Engineer: The target is a polymerase beta nucleotidyltransferase domain-containing protein from candidate-phyla bacteria, and the binder is a nanobody.

Target: MSKADVKKIVKKYAKNLHKSDFPFSAIYLFGSHVTGKARKWSDIDVAVISNKLKGNKEKNILRLWQLRRDIDTRIEPLGFTVREFQNDEDPMVYEIRKTGIRIM

Starting nanobody: EVQLVESGGGLVQPGGSLRLSCAASGFLFEAYYMYWVRQAPGKGLEWVSEIKPFGVGTKYADSVEGRFTISRDNAKNTLYLQMNSLRPEDTAVYYCAKDKRLLRAPTLEDLSRGQGTLVTVSS

Backbone model:
Amino acid sequence: MSKADVKKIVKKYAKNLHKSDFPFSAIYLFGSHVTGKARKWSDIDVAVISNKLKGNKEKNILRLWQLRRDIDTRIEPLGFTVREFQNDEDPMVYEIRKTGIRIM
Amino acid sequence: EVQLVESGGGLVQPGGSLRLSCAASGFLFEAYYMYWVRQAPGKGLEWVSEIKPFGVGTKYADSVEGRFTISRDNAKNTLYLQMNSLRPEDTAVYYCAKDKRLLRAPTLEDLSRGQGTLVTVSS
């Protein structure tokens, strides 16, 4: 699966979030599909930056997992608030900012 | 209050099997990545396995792949580790763990653990 195919899948996911009243400030693709080391079964690592996660984070994270179902079950969403994503001391945030591709 | 309570440990002969359980409460279990980690006598903490929300993906340490199976029952708030073909080097206290922040844990330090259950594999 090409990087272009993966970006198309992530764009479909972002549109589905929007359609489903899940607002976001940004969507990033990161991980092995960005570095070119993806295998056939590799997850599609997607960072969703959304202040909707300030309220009831657990239920909203679960919602992100539910909304991939009709798009691609390889999508692995990680959710961050805008403030959380500004924290460069978080190793995951640093990785996404350094190596990720902003899709939305 | 978050609680993780492991059970199912015991003494088993090499080649045997055990099934560990972890009862979870005080958090929305299905939204978390869940983990098994272990600590052998005189050793540091070692990551064993990871399972994603909804149980749609699993990862294993090389030392246990093909022998151990992590699973979860979100309706019962329970995490499982099926351990087959057990070896003496699998002797350890096994801990159920979750990520402290609803993130995929990048290090063992980001995990919140239960009290553990002892597995002894010996003749």
């Amino acid at each position: 699966m090409s990087k272009a195919d993966v970006k198309k899948i992530v764009k479909k996911y972002a549109k589905n979030l929007h359609k489903s009243d899940f607002p976001f400030s940004a969507i990033y693709l990161f991980g092995s599909h960005v570095t070119g080391k993806a295998r056939k079964w590799s997850d599609i690592d997607v960072a969703v930056i959304s202040n909707k996660l300030k309220g009831n984070k657990e239920k909203n994270i679960l919602r992100l997992w539910q909304l991939r179902r009709d798009i691609d079950t390889r999508i692995e969403p990680l959710g961050f608030t805008v403030r959380e994503f500004q924290n460069d001391e978080d190793p995951m945030v640093y990785e996404i900012r350094k190596t990720g591709i902003r899709i939305m | 209050e978050v609680q993780l309570v492991e059970s199912g440990g015991g003494l088993v002969q090499p080649g045997g099997s055990l099934r560990l359980s972890c009862a979870a409460s005080g958090f929305l279990f299905e939204a978390y990545y869940m983990y098994w980690v272990r600590q052998a006598p005189g050793k540091g903490l070692e990551w064993v396995s990871e399972i994603k929300p909804f149980g749609v993906g699993t990862k294993y340490a090389d030392s246990v792949e093909g022998r151990f199976t992590i699973s979860r029952d979100n309706a019962k708030n329970t995490l499982y580790l099926q351990m087959n073909s057990l070896r003496p080097e699998d002797t350890a206290v096994y801990y159920c763990a979750k990520d402290k922040r609803l993130l995929r844990a990048p290090t063992l330090e980001d995990l919140s653990r239960g009290q553990g259950t002892l597995v002894t594999v010996s003749s």

What is the site like?

Analyst: It is largely helical, with hydrophobic Ile61, Leu62 and Trp65 among charged residues such as Glu58 and Arg68. Strands and loops add Glu76, Asp43 and Asp90. Numbering is sequential along each chain. The structures and binding effects are all computed, so experiments might show something different.

Engineer: Each trial builds on the best design so far, the parent sequence. What does p.Val56Ile in the nanobody's CDR2 do?

Analyst: Predicted binding is much weaker. Valine only grazes target Arg68, and the isoleucine variant has no reliable placement, so contacts cannot explain the cost of one extra carbon.

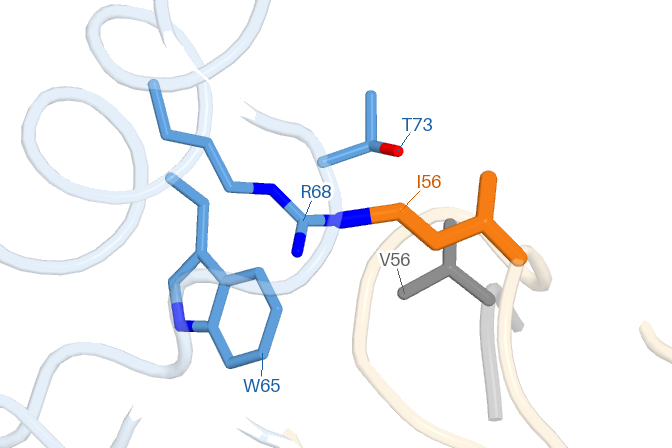
The p.Val56Ile change near target Trp65, Arg68 and Thr73, with the old side chain gray, the new orange and target residues blue. Only one of the repeated predictions is pictured each time, with dashes for its possible hydrogen bonds; a bond that most other predictions lack is treated as absent in the text.

Engineer: And p.Arg101Tyr with p.Leu102Ile, in CDR3?

Analyst: The pair gives far weaker predicted binding. Arg101 forms a salt bridge with target Asp90, and Leu102 rests against target Lys57 and Glu58. The variant's pose is uncertain, and neither change can be blamed alone.

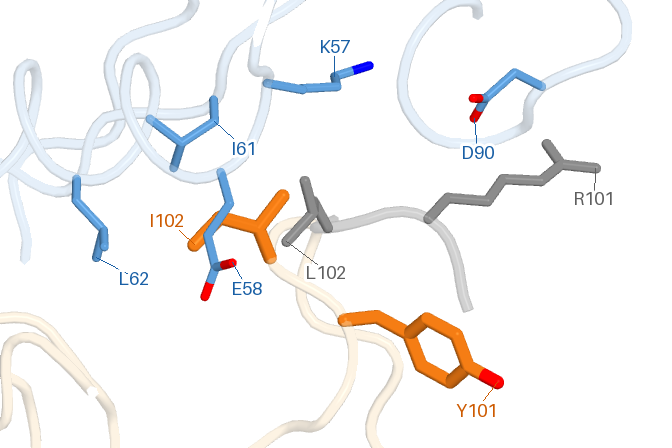
Changes p.Arg101Tyr and p.Leu102Ile with target Lys57, Glu58 and Asp90.

Engineer: What about p.Leu28Lys in CDR1 with p.Val56Lys?

Analyst: Binding is predicted to be much weaker, with no dependable pose. Leu28 lies against target Glu58 and makes a backbone hydrogen bond to it. Lysines might disturb that packing or repel target Arg68.

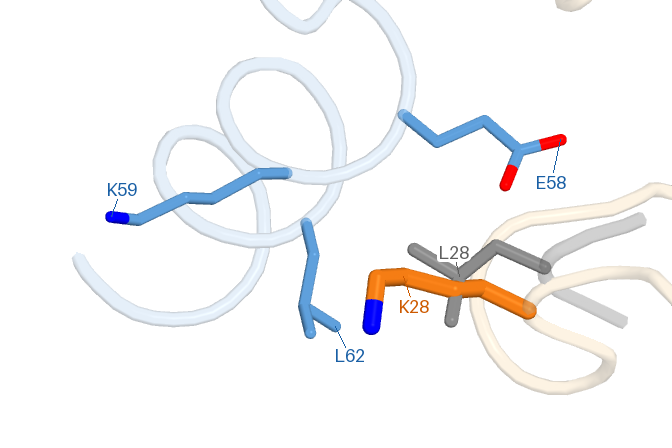
Change p.Leu28Lys beside target Glu58, Lys59 and Leu62.

Engineer: How do p.Phe54Gly and p.Val56Gly fare together?

Analyst: Predicted binding is far weaker. Phe54 covers target Leu62 and Trp65, whereas the variant cannot be placed confidently. Two glycines plausibly remove packing surface and loosen CDR2.

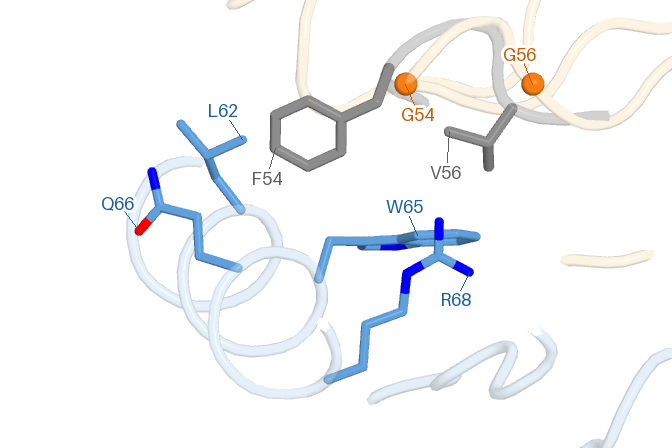
Changes p.Phe54Gly and p.Val56Gly laid onto the earlier pose, with target Leu62, Trp65 and Arg68.

Engineer: And p.Asp110Glu in CDR3?

Analyst: Modelled binding is much weaker. Asp110 has no lasting target contact and the variant no trustworthy pose, leaving the result unexplained.

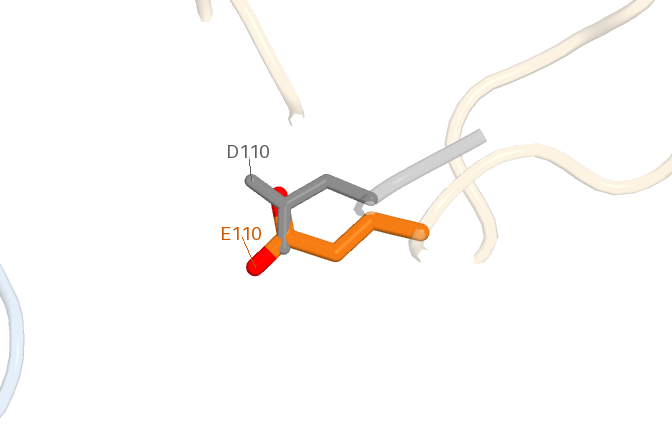
Change p.Asp110Glu, with no target residue close enough to draw.

Engineer: What comes of p.Gly55Asp in CDR2 with p.Pro106Arg in CDR3?

Analyst: Predicted binding is stronger, and both enter the parent sequence. Neither old residue holds the target steadily. Now Asp55 pairs with target Arg68, while Arg106 lies on target Met92 and bridges to Glu95. Complementary charges probably help, though the credit cannot be divided. Elsewhere, binder Arg104 gains a bridge to target Asp43, binder Leu103 leaves target Phe80, and binder Lys52 sits near the like-charged target Arg68.

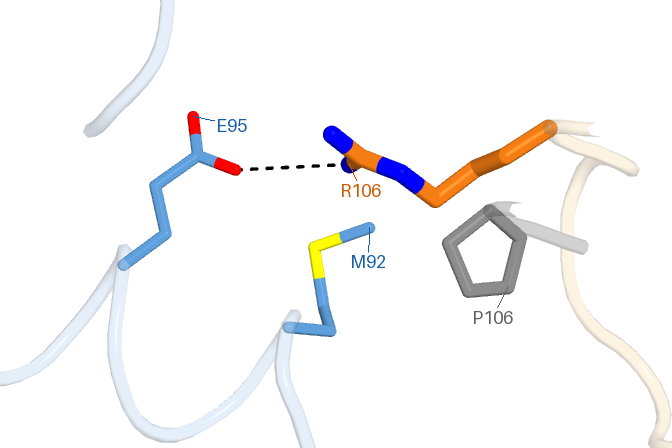
Change p.Pro106Arg with target Met92 and Glu95.

Engineer: What does p.Glu30Tyr do in CDR1?

Analyst: It makes predicted binding far weaker. Both side chains lean on target Leu62, and binder Leu103 even regains target Phe80, so the contacts offer no clear cause.

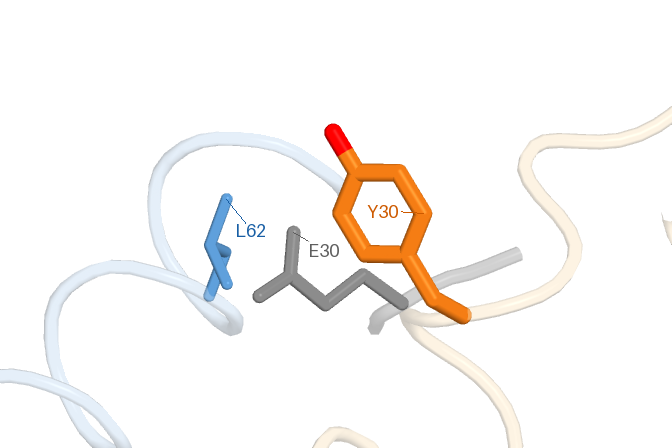
Change p.Glu30Tyr beside target Leu62.

Engineer: And p.Phe54Met with p.Leu102Arg?

Analyst: Computed binding is much weaker. Methionine keeps phenylalanine's contacts with target Leu62, Trp65 and Gln66, but arginine loses leucine's packing against target Lys57, Glu58 and Ile61. That suggests position 102 matters, without isolating it.

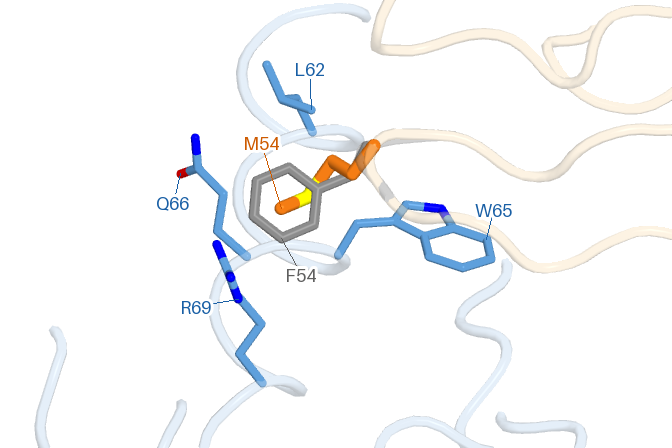
Change p.Phe54Met with target Leu62, Trp65, Gln66 and Arg69.

Engineer: How about p.Ala31Phe and p.Tyr33His in CDR1?

Analyst: Predicted binding is far weaker, and the pose is unresolved. Ala31 skims target Glu58, Ile61 and Leu62, where phenylalanine may not fit. Tyr33 meets target Trp65 and hydrogen-bonds to Glu76, which the shorter histidine may not reach.

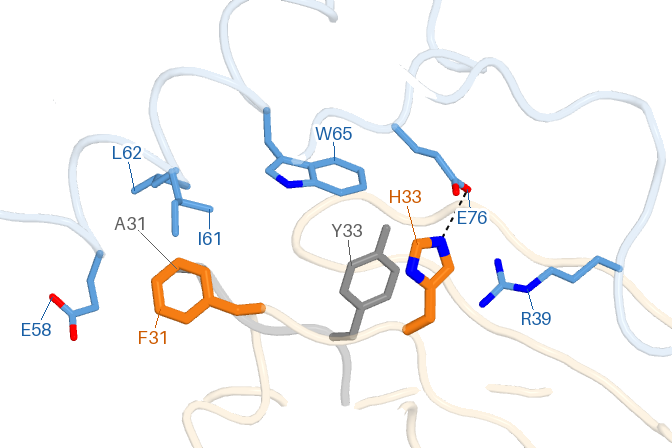
Changes p.Ala31Phe and p.Tyr33His with target Glu58, Ile61, Leu62, Trp65 and Glu76.

Engineer: And p.Ala105Pro in CDR3?

Analyst: Predicted binding is about the same, so alanine stays. Neither residue engages the target steadily, and binder Tyr33 loses its packing against target Glu76 at little apparent cost.

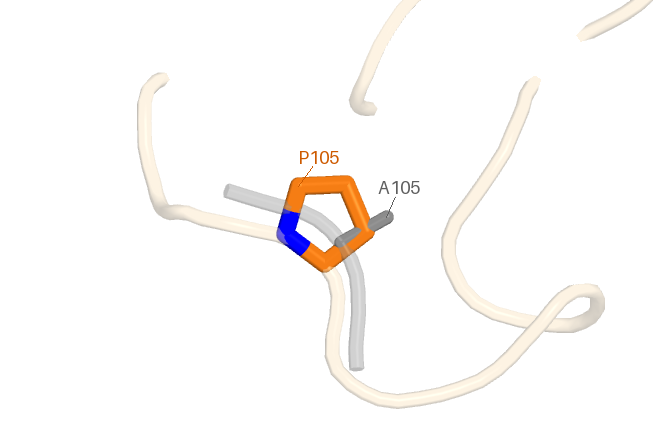
Change p.Ala105Pro, with no target residue within drawing range.

Engineer: What about its neighbour, p.Arg104His?

Analyst: Modelled binding hardly shifts, and arginine stays. Its salt bridges to target Asp43, Asp45 and Glu76 give way to a faint touch on Glu76. Perhaps those bridges only just repay the cost of taking charges out of water.

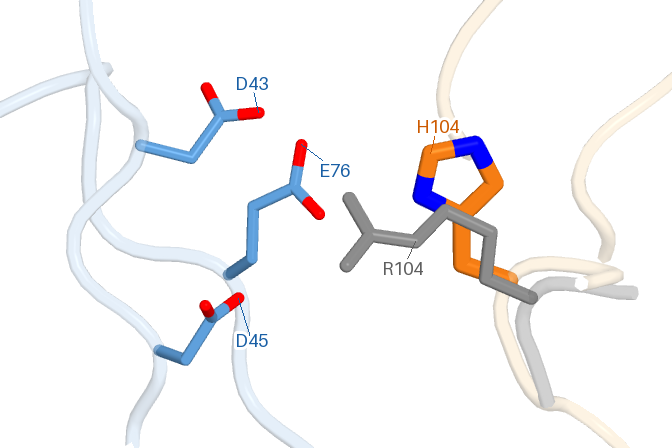
Change p.Arg104His with target Asp43, Asp45 and Glu76.

Engineer: What does p.Arg101Tyr do alone?

Analyst: It gives stronger predicted binding and is carried forward. In this parent sequence arginine only brushes target Asp90, and tyrosine finds no steady partner, so contacts do not explain the gain. Suspicion in the earlier pair shifts toward p.Leu102Ile, although the background differs.

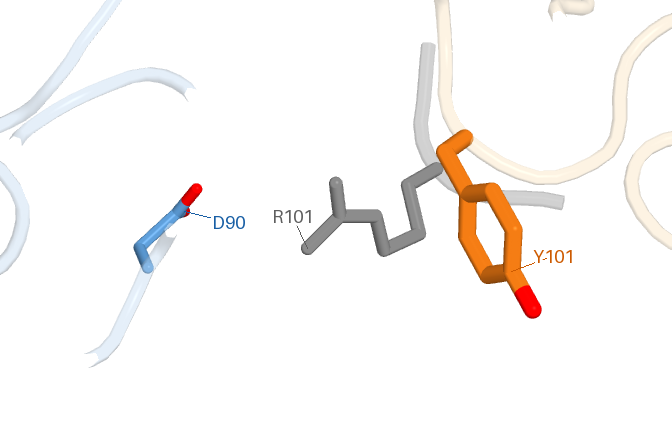
Change p.Arg101Tyr near target Asp90.

Engineer: And p.Leu103Arg, in the same loop?

Analyst: Predicted binding is stronger, and the change joins the parent sequence. Leucine rests on target Leu78. Arginine keeps that contact, adds target Phe80 and Met92, and bridges to Asp90. Its long carbon stem and charged tip seem to suit a hydrophobic patch edged by an acid. The gain comes despite binder Lys52 and Lys59 losing their respective bridges to target Glu76 and Asp43.

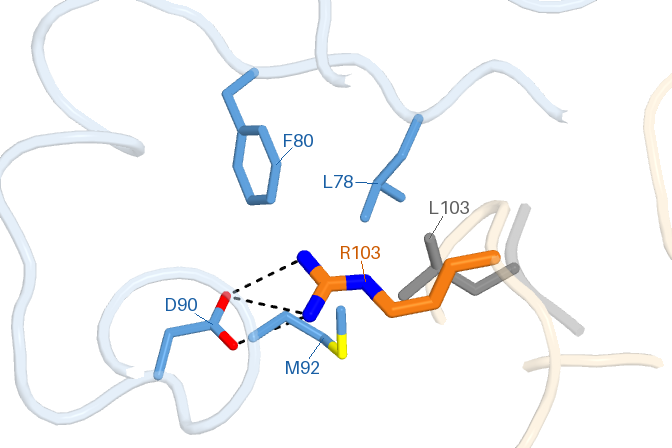
Change p.Leu103Arg with target Leu78, Phe80, Asp90 and Met92.

Engineer: How does p.Tyr32Leu fare in CDR1?

Analyst: Binding is predicted to be far weaker. Tyrosine packs against target Glu58 and hydrogen-bonds to it, while leucine, lacking ring and hydroxyl, does neither. Binder Arg106 also loses its bridge to target Glu95, which may add to the cost.

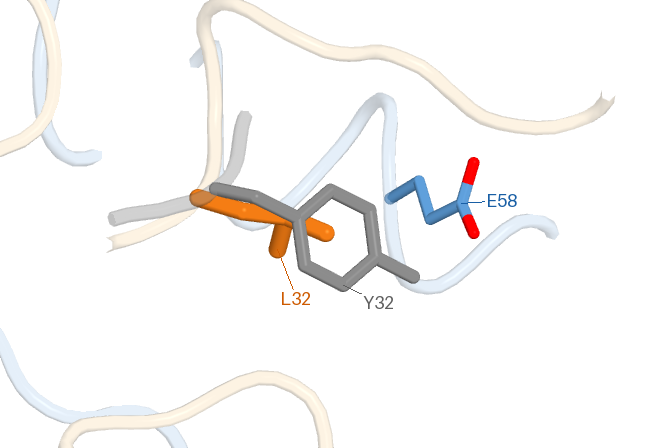
Change p.Tyr32Leu beside target Glu58.

Engineer: And p.Pro53Phe in CDR2?

Analyst: Computed binding is much weaker. Proline sits against target Trp65, and phenylalanine reaches both Trp65 and Leu62, so extra contact need not mean a better fit.

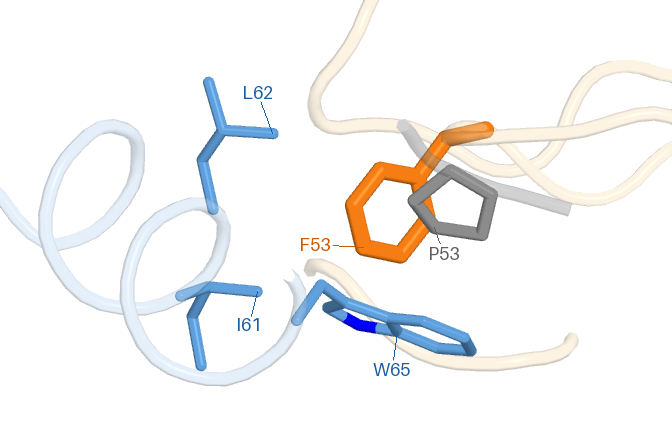
Change p.Pro53Phe with target Ile61, Leu62 and Trp65.

Engineer: What about p.Pro53Met?

Analyst: Predicted binding is again far weaker. Methionine still meets target Trp65, though binder Phe54 leaves target Arg69. Both trials suggest that proline's compact, rigid ring shapes the loop.

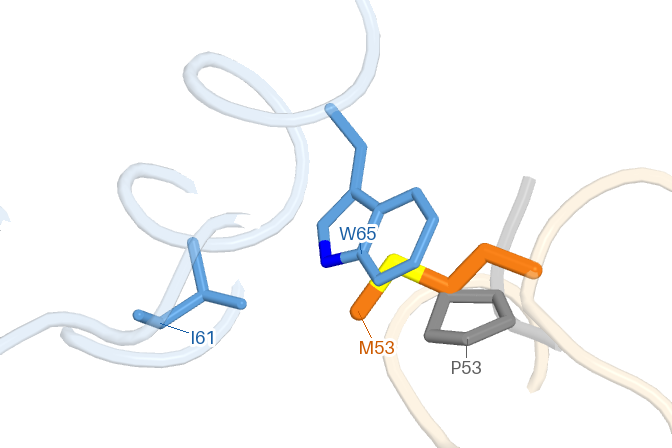
Change p.Pro53Met with target Ile61 and Trp65.

Engineer: And p.Asp55Trp with p.Leu102Val?

Analyst: Together they give much weaker predicted binding. Asp55 has no steady contact in this parent sequence, nor does tryptophan. The shorter valine keeps target Ile61 but loses Lys57 and Glu58, and other packing slips in all three loops. Either change could be responsible.

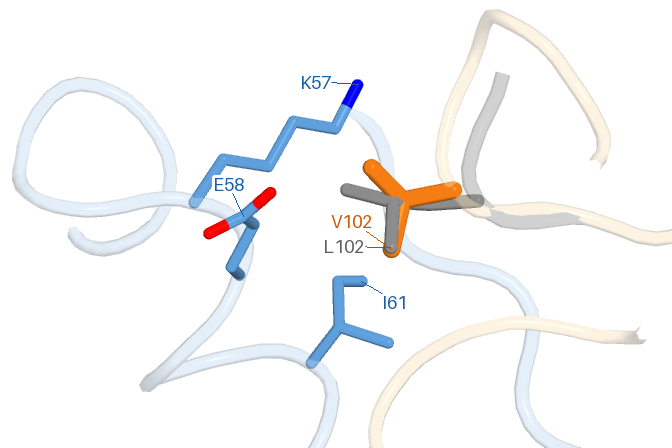
Change p.Leu102Val with target Lys57, Glu58 and Ile61.

Engineer: What does p.Asp110Glu do in the current parent sequence?

Analyst: Predicted binding is essentially unchanged, and aspartate stays. Neither residue holds the target. The contrast with its earlier trial suggests the effect depends on the surrounding sequence.

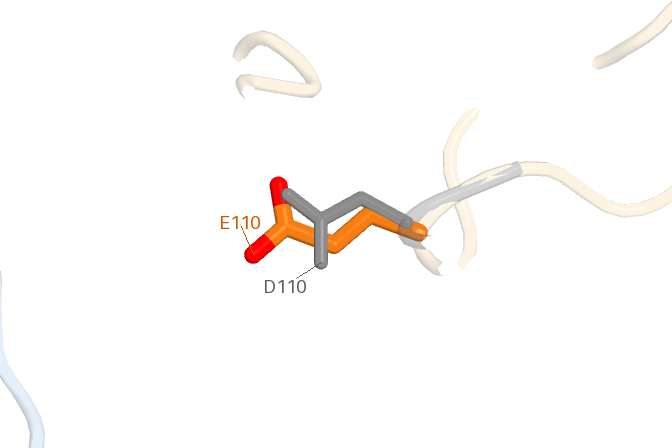
Change p.Asp110Glu, with no target residue near enough to show.

Engineer: And p.Arg106Leu?

Analyst: Modelled binding stays about level, so arginine remains. Leucine gives up the bridge to target Glu95 and only grazes Met92, suggesting those contacts are dispensable here.

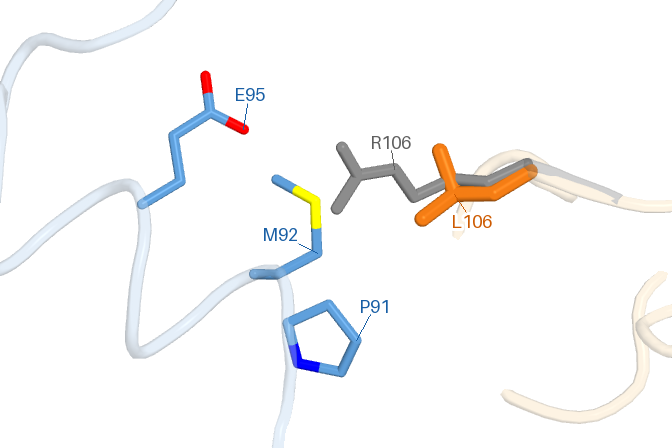
Change p.Arg106Leu with target Pro91, Met92 and Glu95.

Engineer: Which design is best overall?

Analyst: The one carrying p.Gly55Asp, p.Arg101Tyr, p.Leu103Arg and p.Pro106Arg. Its predicted binding is far stronger than the start's, and its interface is modelled with confidence.

Final nanobody: EVQLVESGGGLVQPGGSLRLSCAASGFLFEAYYMYWVRQAPGKGLEWVSEIKPFDVGTKYADSVEGRFTISRDNAKNTLYLQMNSLRPEDTAVYYCAKDKYLRRARTLEDLSRGQGTLVTVSS

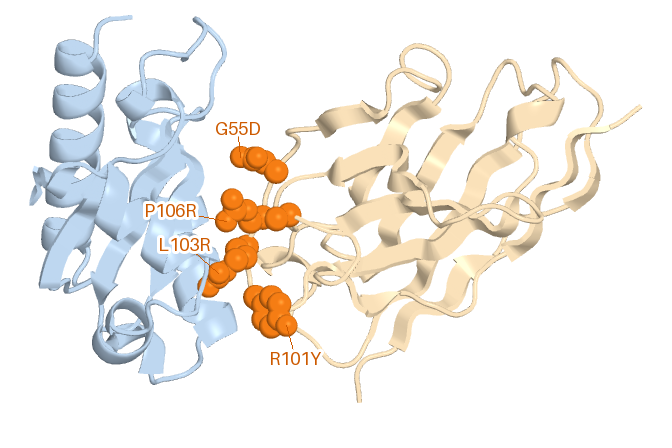
The whole final complex, target pale blue and binder pale orange, with side chains that differ from the start as orange spheres.

Engineer: So what does this target want from a binder?

Analyst: The predictions favor close packing along the target helix bearing Glu58, Leu62 and Trp65. Binder Leu28, Phe54 and Leu102 supply hydrophobic surface, though each is changed only in pairs, and Pro53 supplies a compact ring. Binder Tyr32 and Tyr33 offer hydrogen bonds to target Glu58 and Glu76. At binder position 103, arginine is favored for spanning target Leu78, Phe80 and Met92 while pairing with Asp90.

Binder Glu30 and Tyr101 are preferred for unclear reasons, and Asp55 is supported only as part of a pair. Binder Arg104 and Arg106 each tolerate a replacement despite their salt bridges. The predictions argue against tyrosine at 30, leucine at 32, larger side chains at 53 and isoleucine at 56, and, less directly, against replacing Leu102.